# Editing a minibinder against a Thiothrix Appr-1-p processing domain-containing protein

The target was an Appr-1-p processing domain-containing protein from Thiothrix.

Target sequence: MIEYRKEGSIFESGAQALVNPVNTVGVMGKGLALEFKNRFFDNFLAYKSACDNSKLKAGDVFVFGNNPLILNAATKGHWRNPSDLRDVEMCLFNIRYEIYDRNISRIAIPALGCGLGGLIWSDVKSMIERILGEVPIPILVFEPI

Starting binder sequence: MKADELYRKYFPFERQRAMREFLERHPRLSIQEGVRLFQREFERKAREFFRSGEGRRRFRRAL

The predicted pose of the binder on its target:
């Protein structure tokens, strides 16, 4: 069940799992990713290590932590490049798999690829609904501002 | 499930790709059914991995 939020913080959502949009070069330098780095520095170190060892690729989801679980979704490769809808699609498939694999009970998802990534919200929203619309848990989707 | 859990901890991307490929090969299973079947079958695969020479070498490098 998808519930949209136009305001509020993903960090105050109460969700078991939080999705963090990342690149594959190991930098959480601006926007939401920087907030994740400042709040969950161990997550950043693990993510950076995966990137430095060339293990994280665009479309992959790197899961870290517990309470909350952080799903670092690689929505783009190099941070200078815009996001690709195909990478967002693969991230969403992987997020769906992790929900079932880990029995995630509630997840919060930002507007993947829409801020610094440059994707159009209506395209990303349609994709979220197509891939996650029948997943039988609360899914909080935070719309772009 | 112990070998699968260890595999997921140290080889999460390889496991994620394996699950995706498994589900693509079983399109008539619901996602829930497919993931549960994958988990059961991958436990055997993970045990074989950790018993193999290649698996042991890769695990040592990941520690």
């Amino acid at each position: 069940m998808i519930e949209y939020r136009k305001e509020g913080s993903i960090f105050e959502s109460g969700a078991q799992a939080l999705v963090n949009p990342v690149n594959t070069v190991g930098v959480m330098g601006k926007g939401l990713a920087l907030e994740f780095k400042n709040r969950f520095f161990d997550n950043f170190l693990a993510y950076k290590s995966a990137c430095d060892n060339s293990k994280l690729k665009a479309g992959d989801v790197f899961v870290f932590g517990n309470n909350p679980l952080i799903l670092n979704a690689a929505t783009k490769g190099h941070w200078r490049n815009p996001s690709d809808l195909r990478d967002v699609e693969m991230c969403l498939f992987n997020i769906r798999y992790e929900i079932y694999d880990r029995n995630i009970s509630r997840i919060a998802i930002p507007a993947l690829g829409c801020g610094l990534g440059g994707l159009i919200w209506s395209d990303v929203k349609s994709m979220i609904e197509r891939i996650l619309g029948e997943v039988p848990i609360p899914i909080l989707v935070f719309e772009p501002i | 499930m112990k070998a699968d859990e260890l595999y997921r901890k140290y080889f999460p991307f390889e496991r994620q790709r394996a699950m995706r490929e498994f589900l693509e090969r079983h399109p008539r299973l619901s996602i829930q059914e497919g993931v549960r079947l994958f988990q059961r079958e991958f436990e055997r695969k993970a045990r074989e991995f950790f018993r193999s020479g290649e698996g042991r070498r890769r695990f040592r490098r990941a520690l």

All structures and effects on binding described here were inferred from computed predictions, and none was measured.

## The F62 patch and the helical face around Y97

Step 1 paired F13K in the binder's second helix with V35W in its third. Together they appeared to disfavor predicted binding strongly and were dropped. F13 had packed against the target's A50, K55, L56, D60 and F62, and V35 against its Y100 and D101. The variant had no reliable pose. Either a charge in a partly hydrophobic patch or tryptophan's bulk could have been responsible.

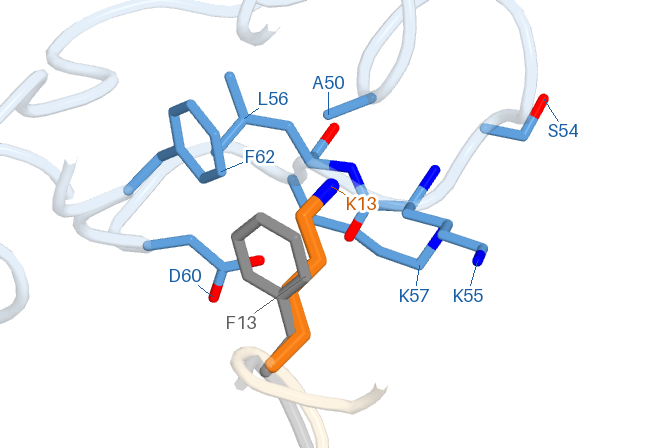
F13K laid onto the earlier pose near target L56 and F62, with the old side chain gray, the new one orange and target residues blue. Throughout, dashed lines are the polar contacts of just the one model drawn; the text counts only contacts that most of the models share.

Step 2 added M19R in helix 2 and I31P in helix 3, which were predicted to make binding tighter. Like methionine, R19 lay against the target's Y97, but it also formed salt bridges with E98 and D101. Proline kept isoleucine's contacts with target R96 and Y100. Neither edit could be credited alone, and both entered the working design.

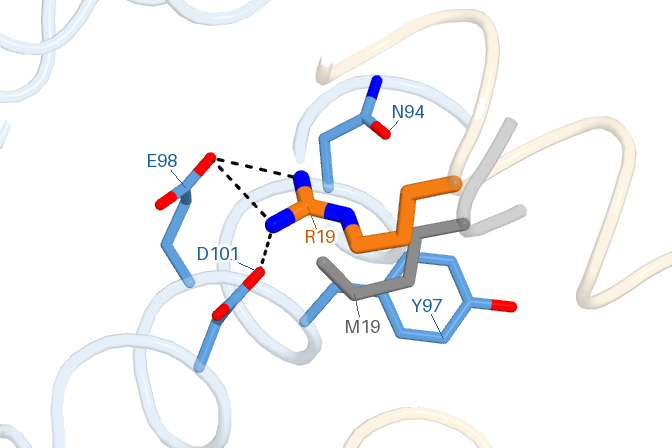
M19R beside target Y97, E98 and D101.

In step 3, R8N in helix 1 left an about equally good predicted binder and was not adopted. Arginine had formed a salt bridge with target D101 while sitting near the positive R102, which asparagine only grazed. Lost attraction and relieved repulsion may have cancelled.

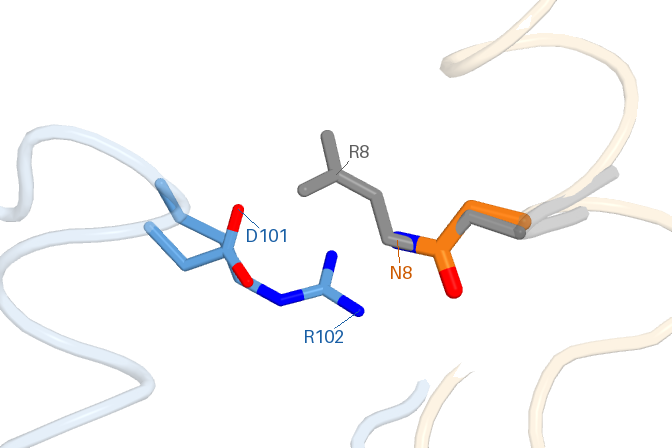
R8N beside target D101 and R102.

Step 4 put L23I into helix 2, loosening modelled binding, so leucine stayed. Isoleucine reached the target's M90 and F93 as well as Y97, but binder V35 and Q39 each lost a contact with D101. The beta-branched side chain may have shifted how the binder sat.

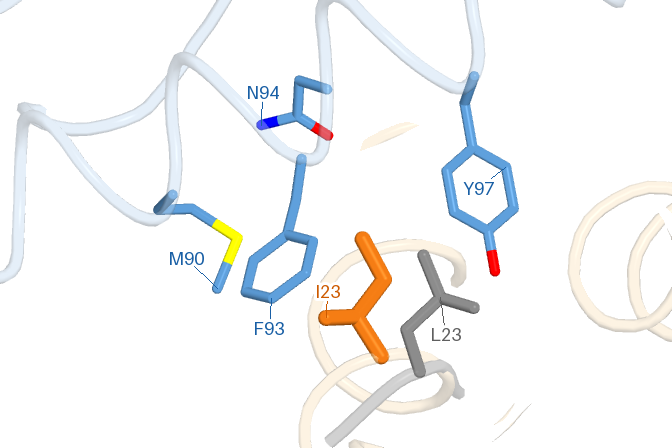
L23I near target M90, F93 and Y97, with the old binder laid onto the new pose.

## Y100 and the charged side chains

Taken on its own, Q32E in step 5 appeared neutral for predicted binding and was not kept. Both side chains, similar in shape, packed against the target's Y100 from helix 3. New hydrogen bonds from binder R36 to the Y100 backbone and N103 brought no evident benefit.

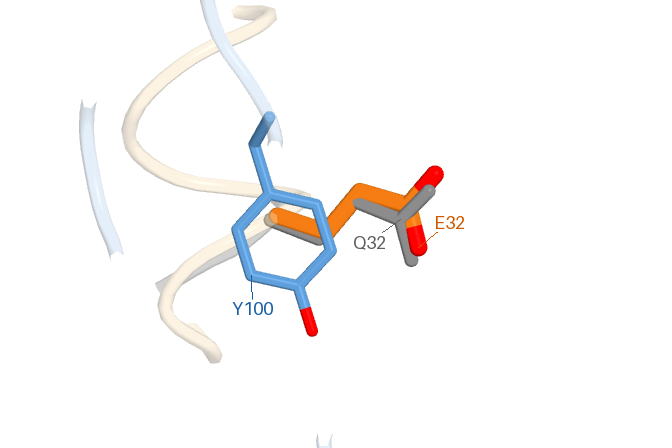
Q32E beside target Y100.

Step 6 added E14D and R20E in helix 2, which were expected to make binding much weaker and were discarded. E14 had formed a salt bridge with target K55, while R20 only brushed D60. No trustworthy pose emerged. Shorter reach toward K55 or a negative charge near D60 might have contributed.

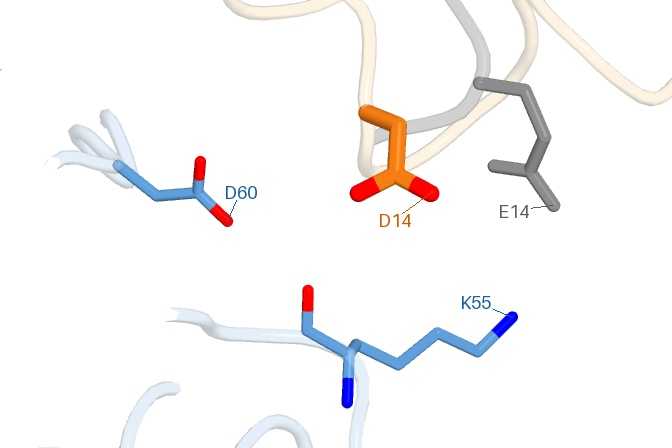
E14D near target K55 and D60, laid onto the earlier pose.

In step 7, P31Y left a far weaker predicted binder, so proline remained. Tyrosine still packed against target R96 and Y100 and added a hydrogen bond to R96, while binder V35 lost contact with Y97. These contacts hardly explained so large a drop; proline's compactness or rigidity may have mattered.

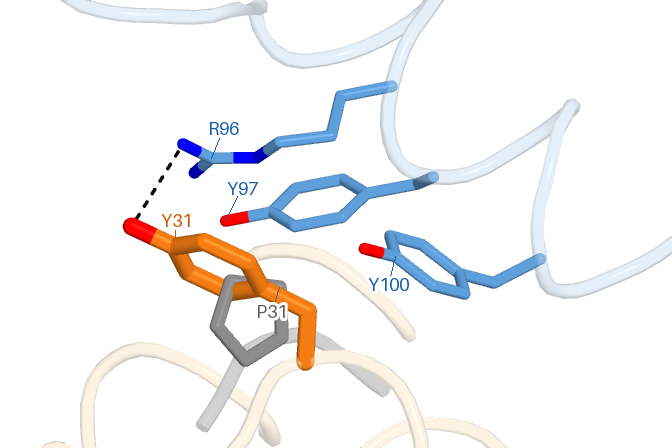
P31Y among target R96, Y97 and Y100.

Step 8 combined R8E and R19N, loosening modelled binding, and neither was kept. E8 made no stable target contact, and N19 retained Y97 but not the salt bridges to E98 and D101. Removing two positive charges beside this acidic pair was a plausible cause, though the edits were not separated.

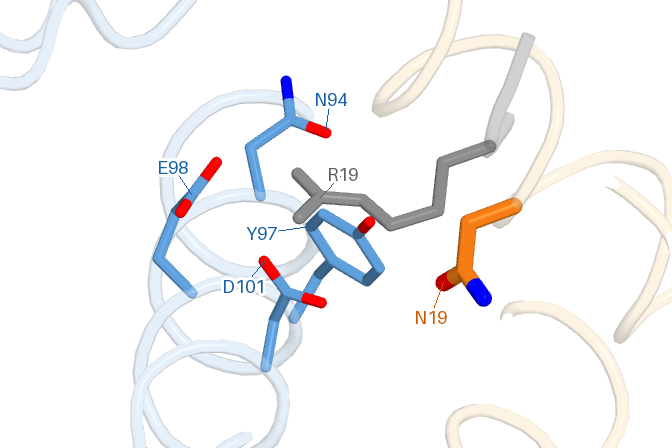
R19N beside target Y97, E98 and D101.

By itself, R17M in step 9 appeared to leave predicted binding about the same and was not adopted. Methionine gave up a salt bridge from helix 2 to target D60 and found no lasting replacement, suggesting that the bridge contributed little.

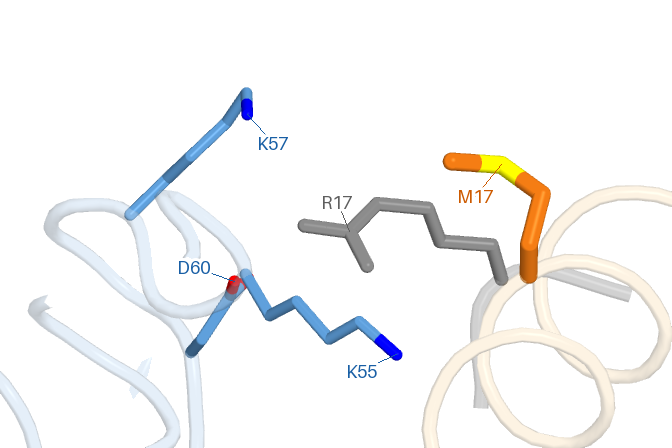
R17M near target K55, K57 and D60.

Step 10 added R8D and P31W, which were predicted to weaken binding greatly and were dropped. With no dependable pose, new contacts could not be read. Aspartate put a like charge where arginine had paired with target D101, and tryptophan echoed step 7's large ring beside Y100. Either could have hurt.

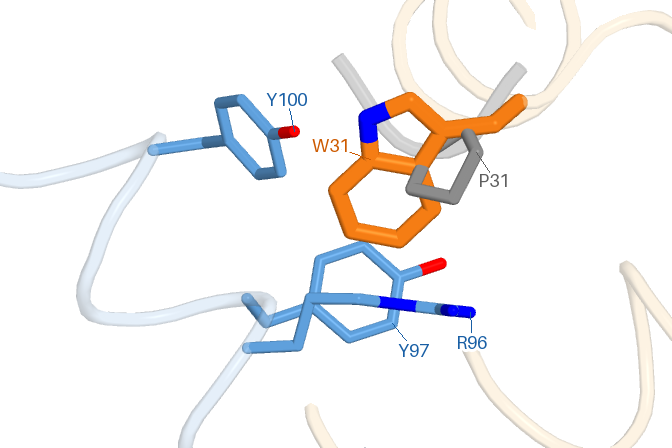
P31W near target R96, Y97 and Y100.

## Around D101 and Y97

In step 11, R15Q in helix 2 left a much weaker predicted binder, so arginine stayed. Its salt bridge with target D101 vanished, glutamine held no consistent contact, and binder Q39 lost its hydrogen bond to the D101 backbone. Unlike the bridges from R8 and R17, this one seemed to anchor the interface.

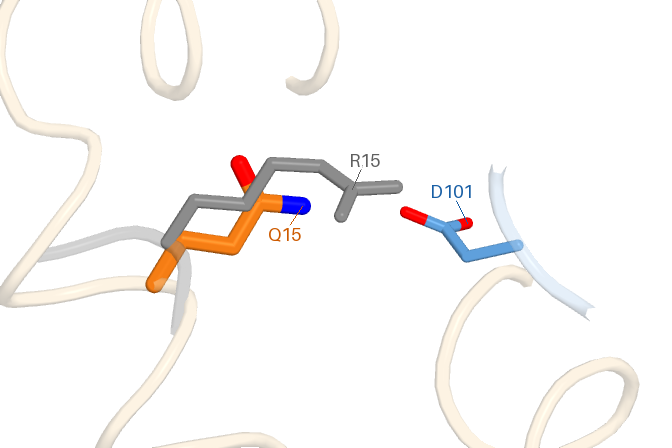
R15Q beside target D101.

Step 12 introduced R19G, which tightened modelled binding and joined the working design. Glycine surrendered the salt bridges to target E98 and D101 and scarcely met Y97. However, binder R15 gained a hydrogen bond to Y97, Q16 packed against target V61, and F13 regained contact with D60. Removing the side chain may have let helix 2 settle closer, outweighing the lost bridges and glycine's usual cost to a helix.

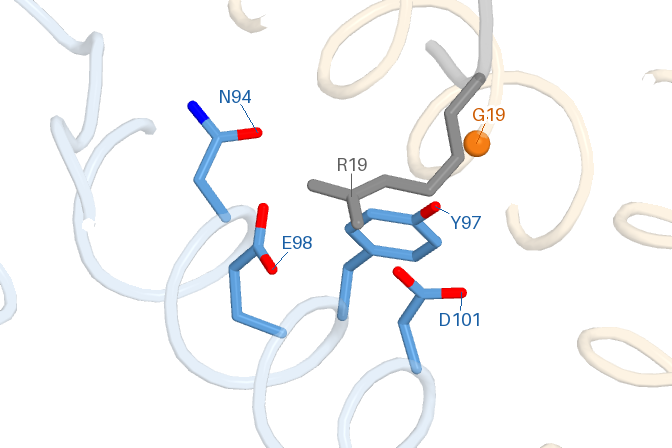
R19G beside target Y97, E98 and D101.

Taken together, R15A and V35T in step 13 appeared to disfavor predicted binding and were not kept. Alanine lost both the salt bridge to target D101 and the hydrogen bond to Y97. The more polar threonine still touched D101 but no longer Y100. The result agreed with step 11 without isolating position 15.

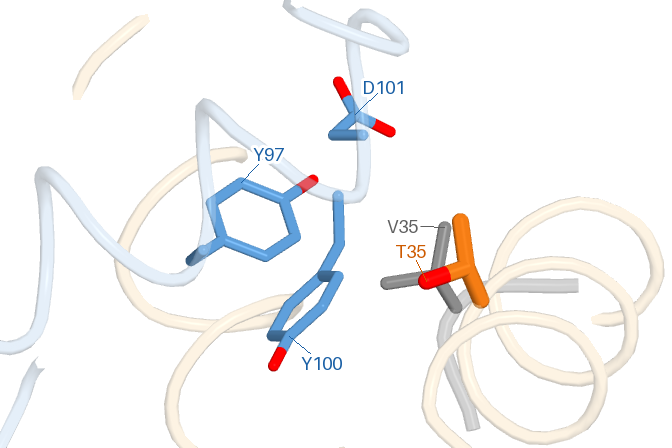
V35T near target Y97, Y100 and D101.

Step 14 added G19L, which was expected to make binding far weaker, so glycine remained. Leucine packed against target Y97, but binder R15 and Q16 lost their contacts with that residue, and Q16 lost its hydrogen bond to N94. Bulk here apparently displaced more useful interactions.

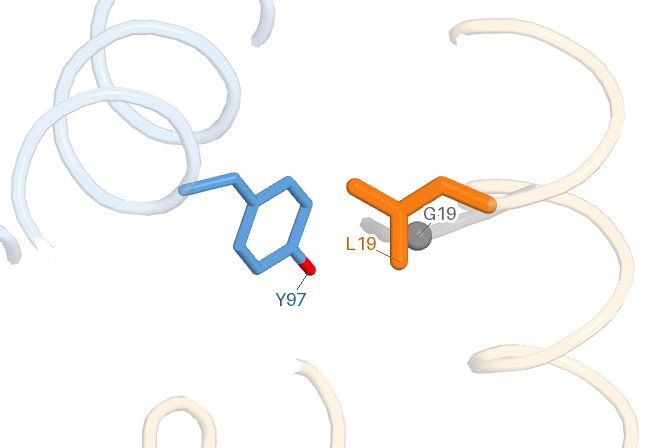
G19L beside target Y97.

## From F62 across to N94

In step 15, F13K with F38M left a far weaker predicted binder, and both were discarded. F13 had occupied the target patch around L56 and F62, and F38 had packed against Y97 from helix 3. The variant had no credible pose. Both F13K variants had now ended this way, casting suspicion on the lysine, although it was never tried alone.

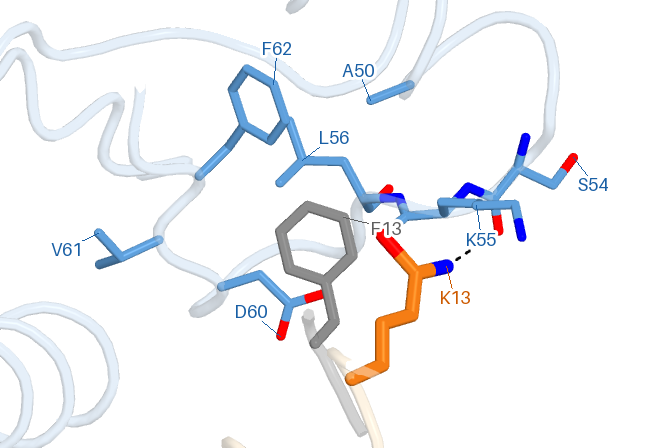
F13K near target A50, L56 and F62.

Step 16 combined R15K and R20A, sharply loosening modelled binding, and neither was adopted. Lysine kept the salt bridge to target D101 but lost the hydrogen bond to Y97. Alanine touched F93 and N94 but lacked R20's packing on M90 and hydrogen bond to N94. Arginine's reach and hydrogen bonding may have mattered at either position.

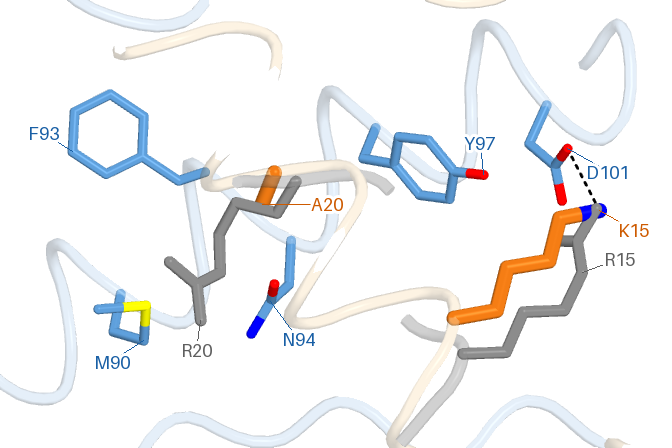
R15K and R20A along target M90, F93, N94, Y97 and D101.

Together, Q16L and P31L in step 17 appeared strongly unfavorable for predicted binding and were dropped. From helix 2, Q16 had hydrogen-bonded to target N94, E98 and the V61 backbone. Leucine could only pack against N94 and Y97. L31 added contact with R96 to that with Y100. The lost hydrogen bonds, the lost proline or both could have been responsible.

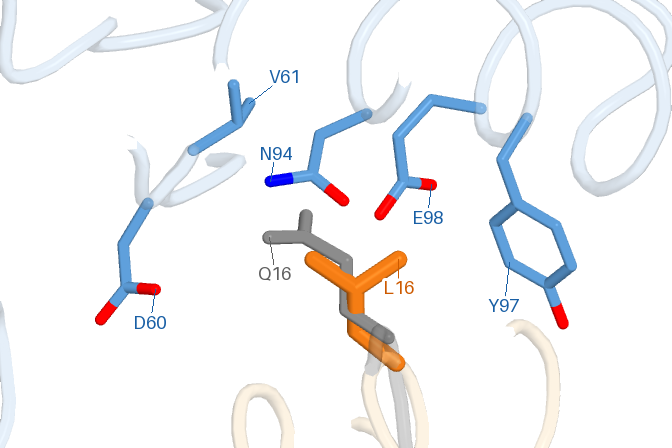
Q16L among target V61, N94, Y97 and E98.

Step 18 added Q16R and G19A, which were predicted to make binding little different, so the working design stood. Arginine kept a hydrogen bond to target N94 and packing on Y97 but lost V61 and E98, while alanine rested against Y97. Both seemed tolerable in combination, though opposing effects could have cancelled.

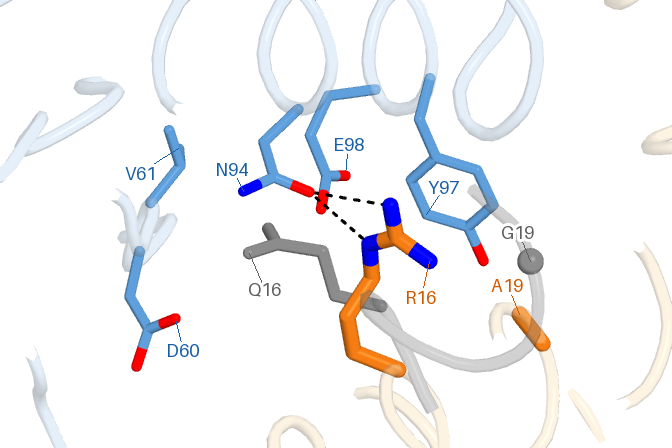
Q16R and G19A near target V61, N94, Y97 and E98.

## What this target wants from a binder

The best design came from step 12 and differed from the start by M19G and I31P. It was predicted to bind far better, with a confidently modelled interface.

Final binder sequence: MKADELYRKYFPFERQRAGREFLERHPRLSPQEGVRLFQREFERKAREFFRSGEGRRRFRRAL

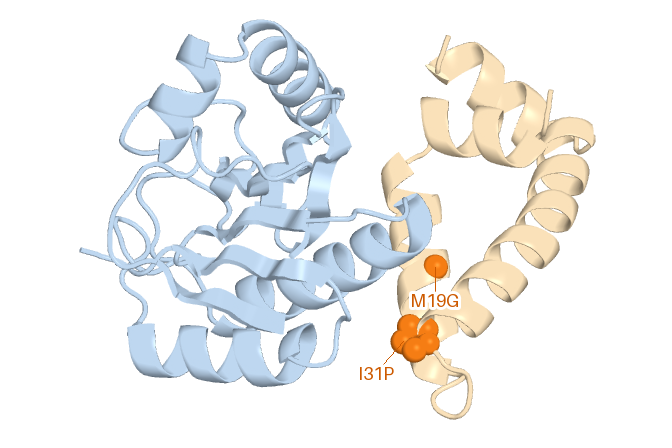
The final complex, with the target pale blue, the binder pale orange and side chains differing from the start as orange spheres.

The predictions favored a binder spanning the target's L56–F62 patch and its helical face from M90 to D101. Binder F13 supplied an aromatic ring for the patch. On the helical face, R15 paired with D101 and hydrogen-bonded to Y97, Q16 offered hydrogen bonds to V61, N94 and E98, and R20 lay across M90 and F93. From helix 3, P31 and V35 packed against Y100, F38 met Y97, and Q39 hydrogen-bonded to D101.

The clearest preferences, from single edits, were arginine over glutamine at binder position 15, glycine over arginine or leucine at 19, leucine over isoleucine at 23, and proline over tyrosine at 31. Paired edits argued more tentatively against lysine at 13, acidic residues at 8, a nonpolar residue at 16, and alanine or glutamate at 20. Positions 8, 17 and 32 each tolerated a substitution. Above all, the predictions favored leaving room beside target Y97 and keeping the binder's R15 contacts, even at the cost of other salt bridges.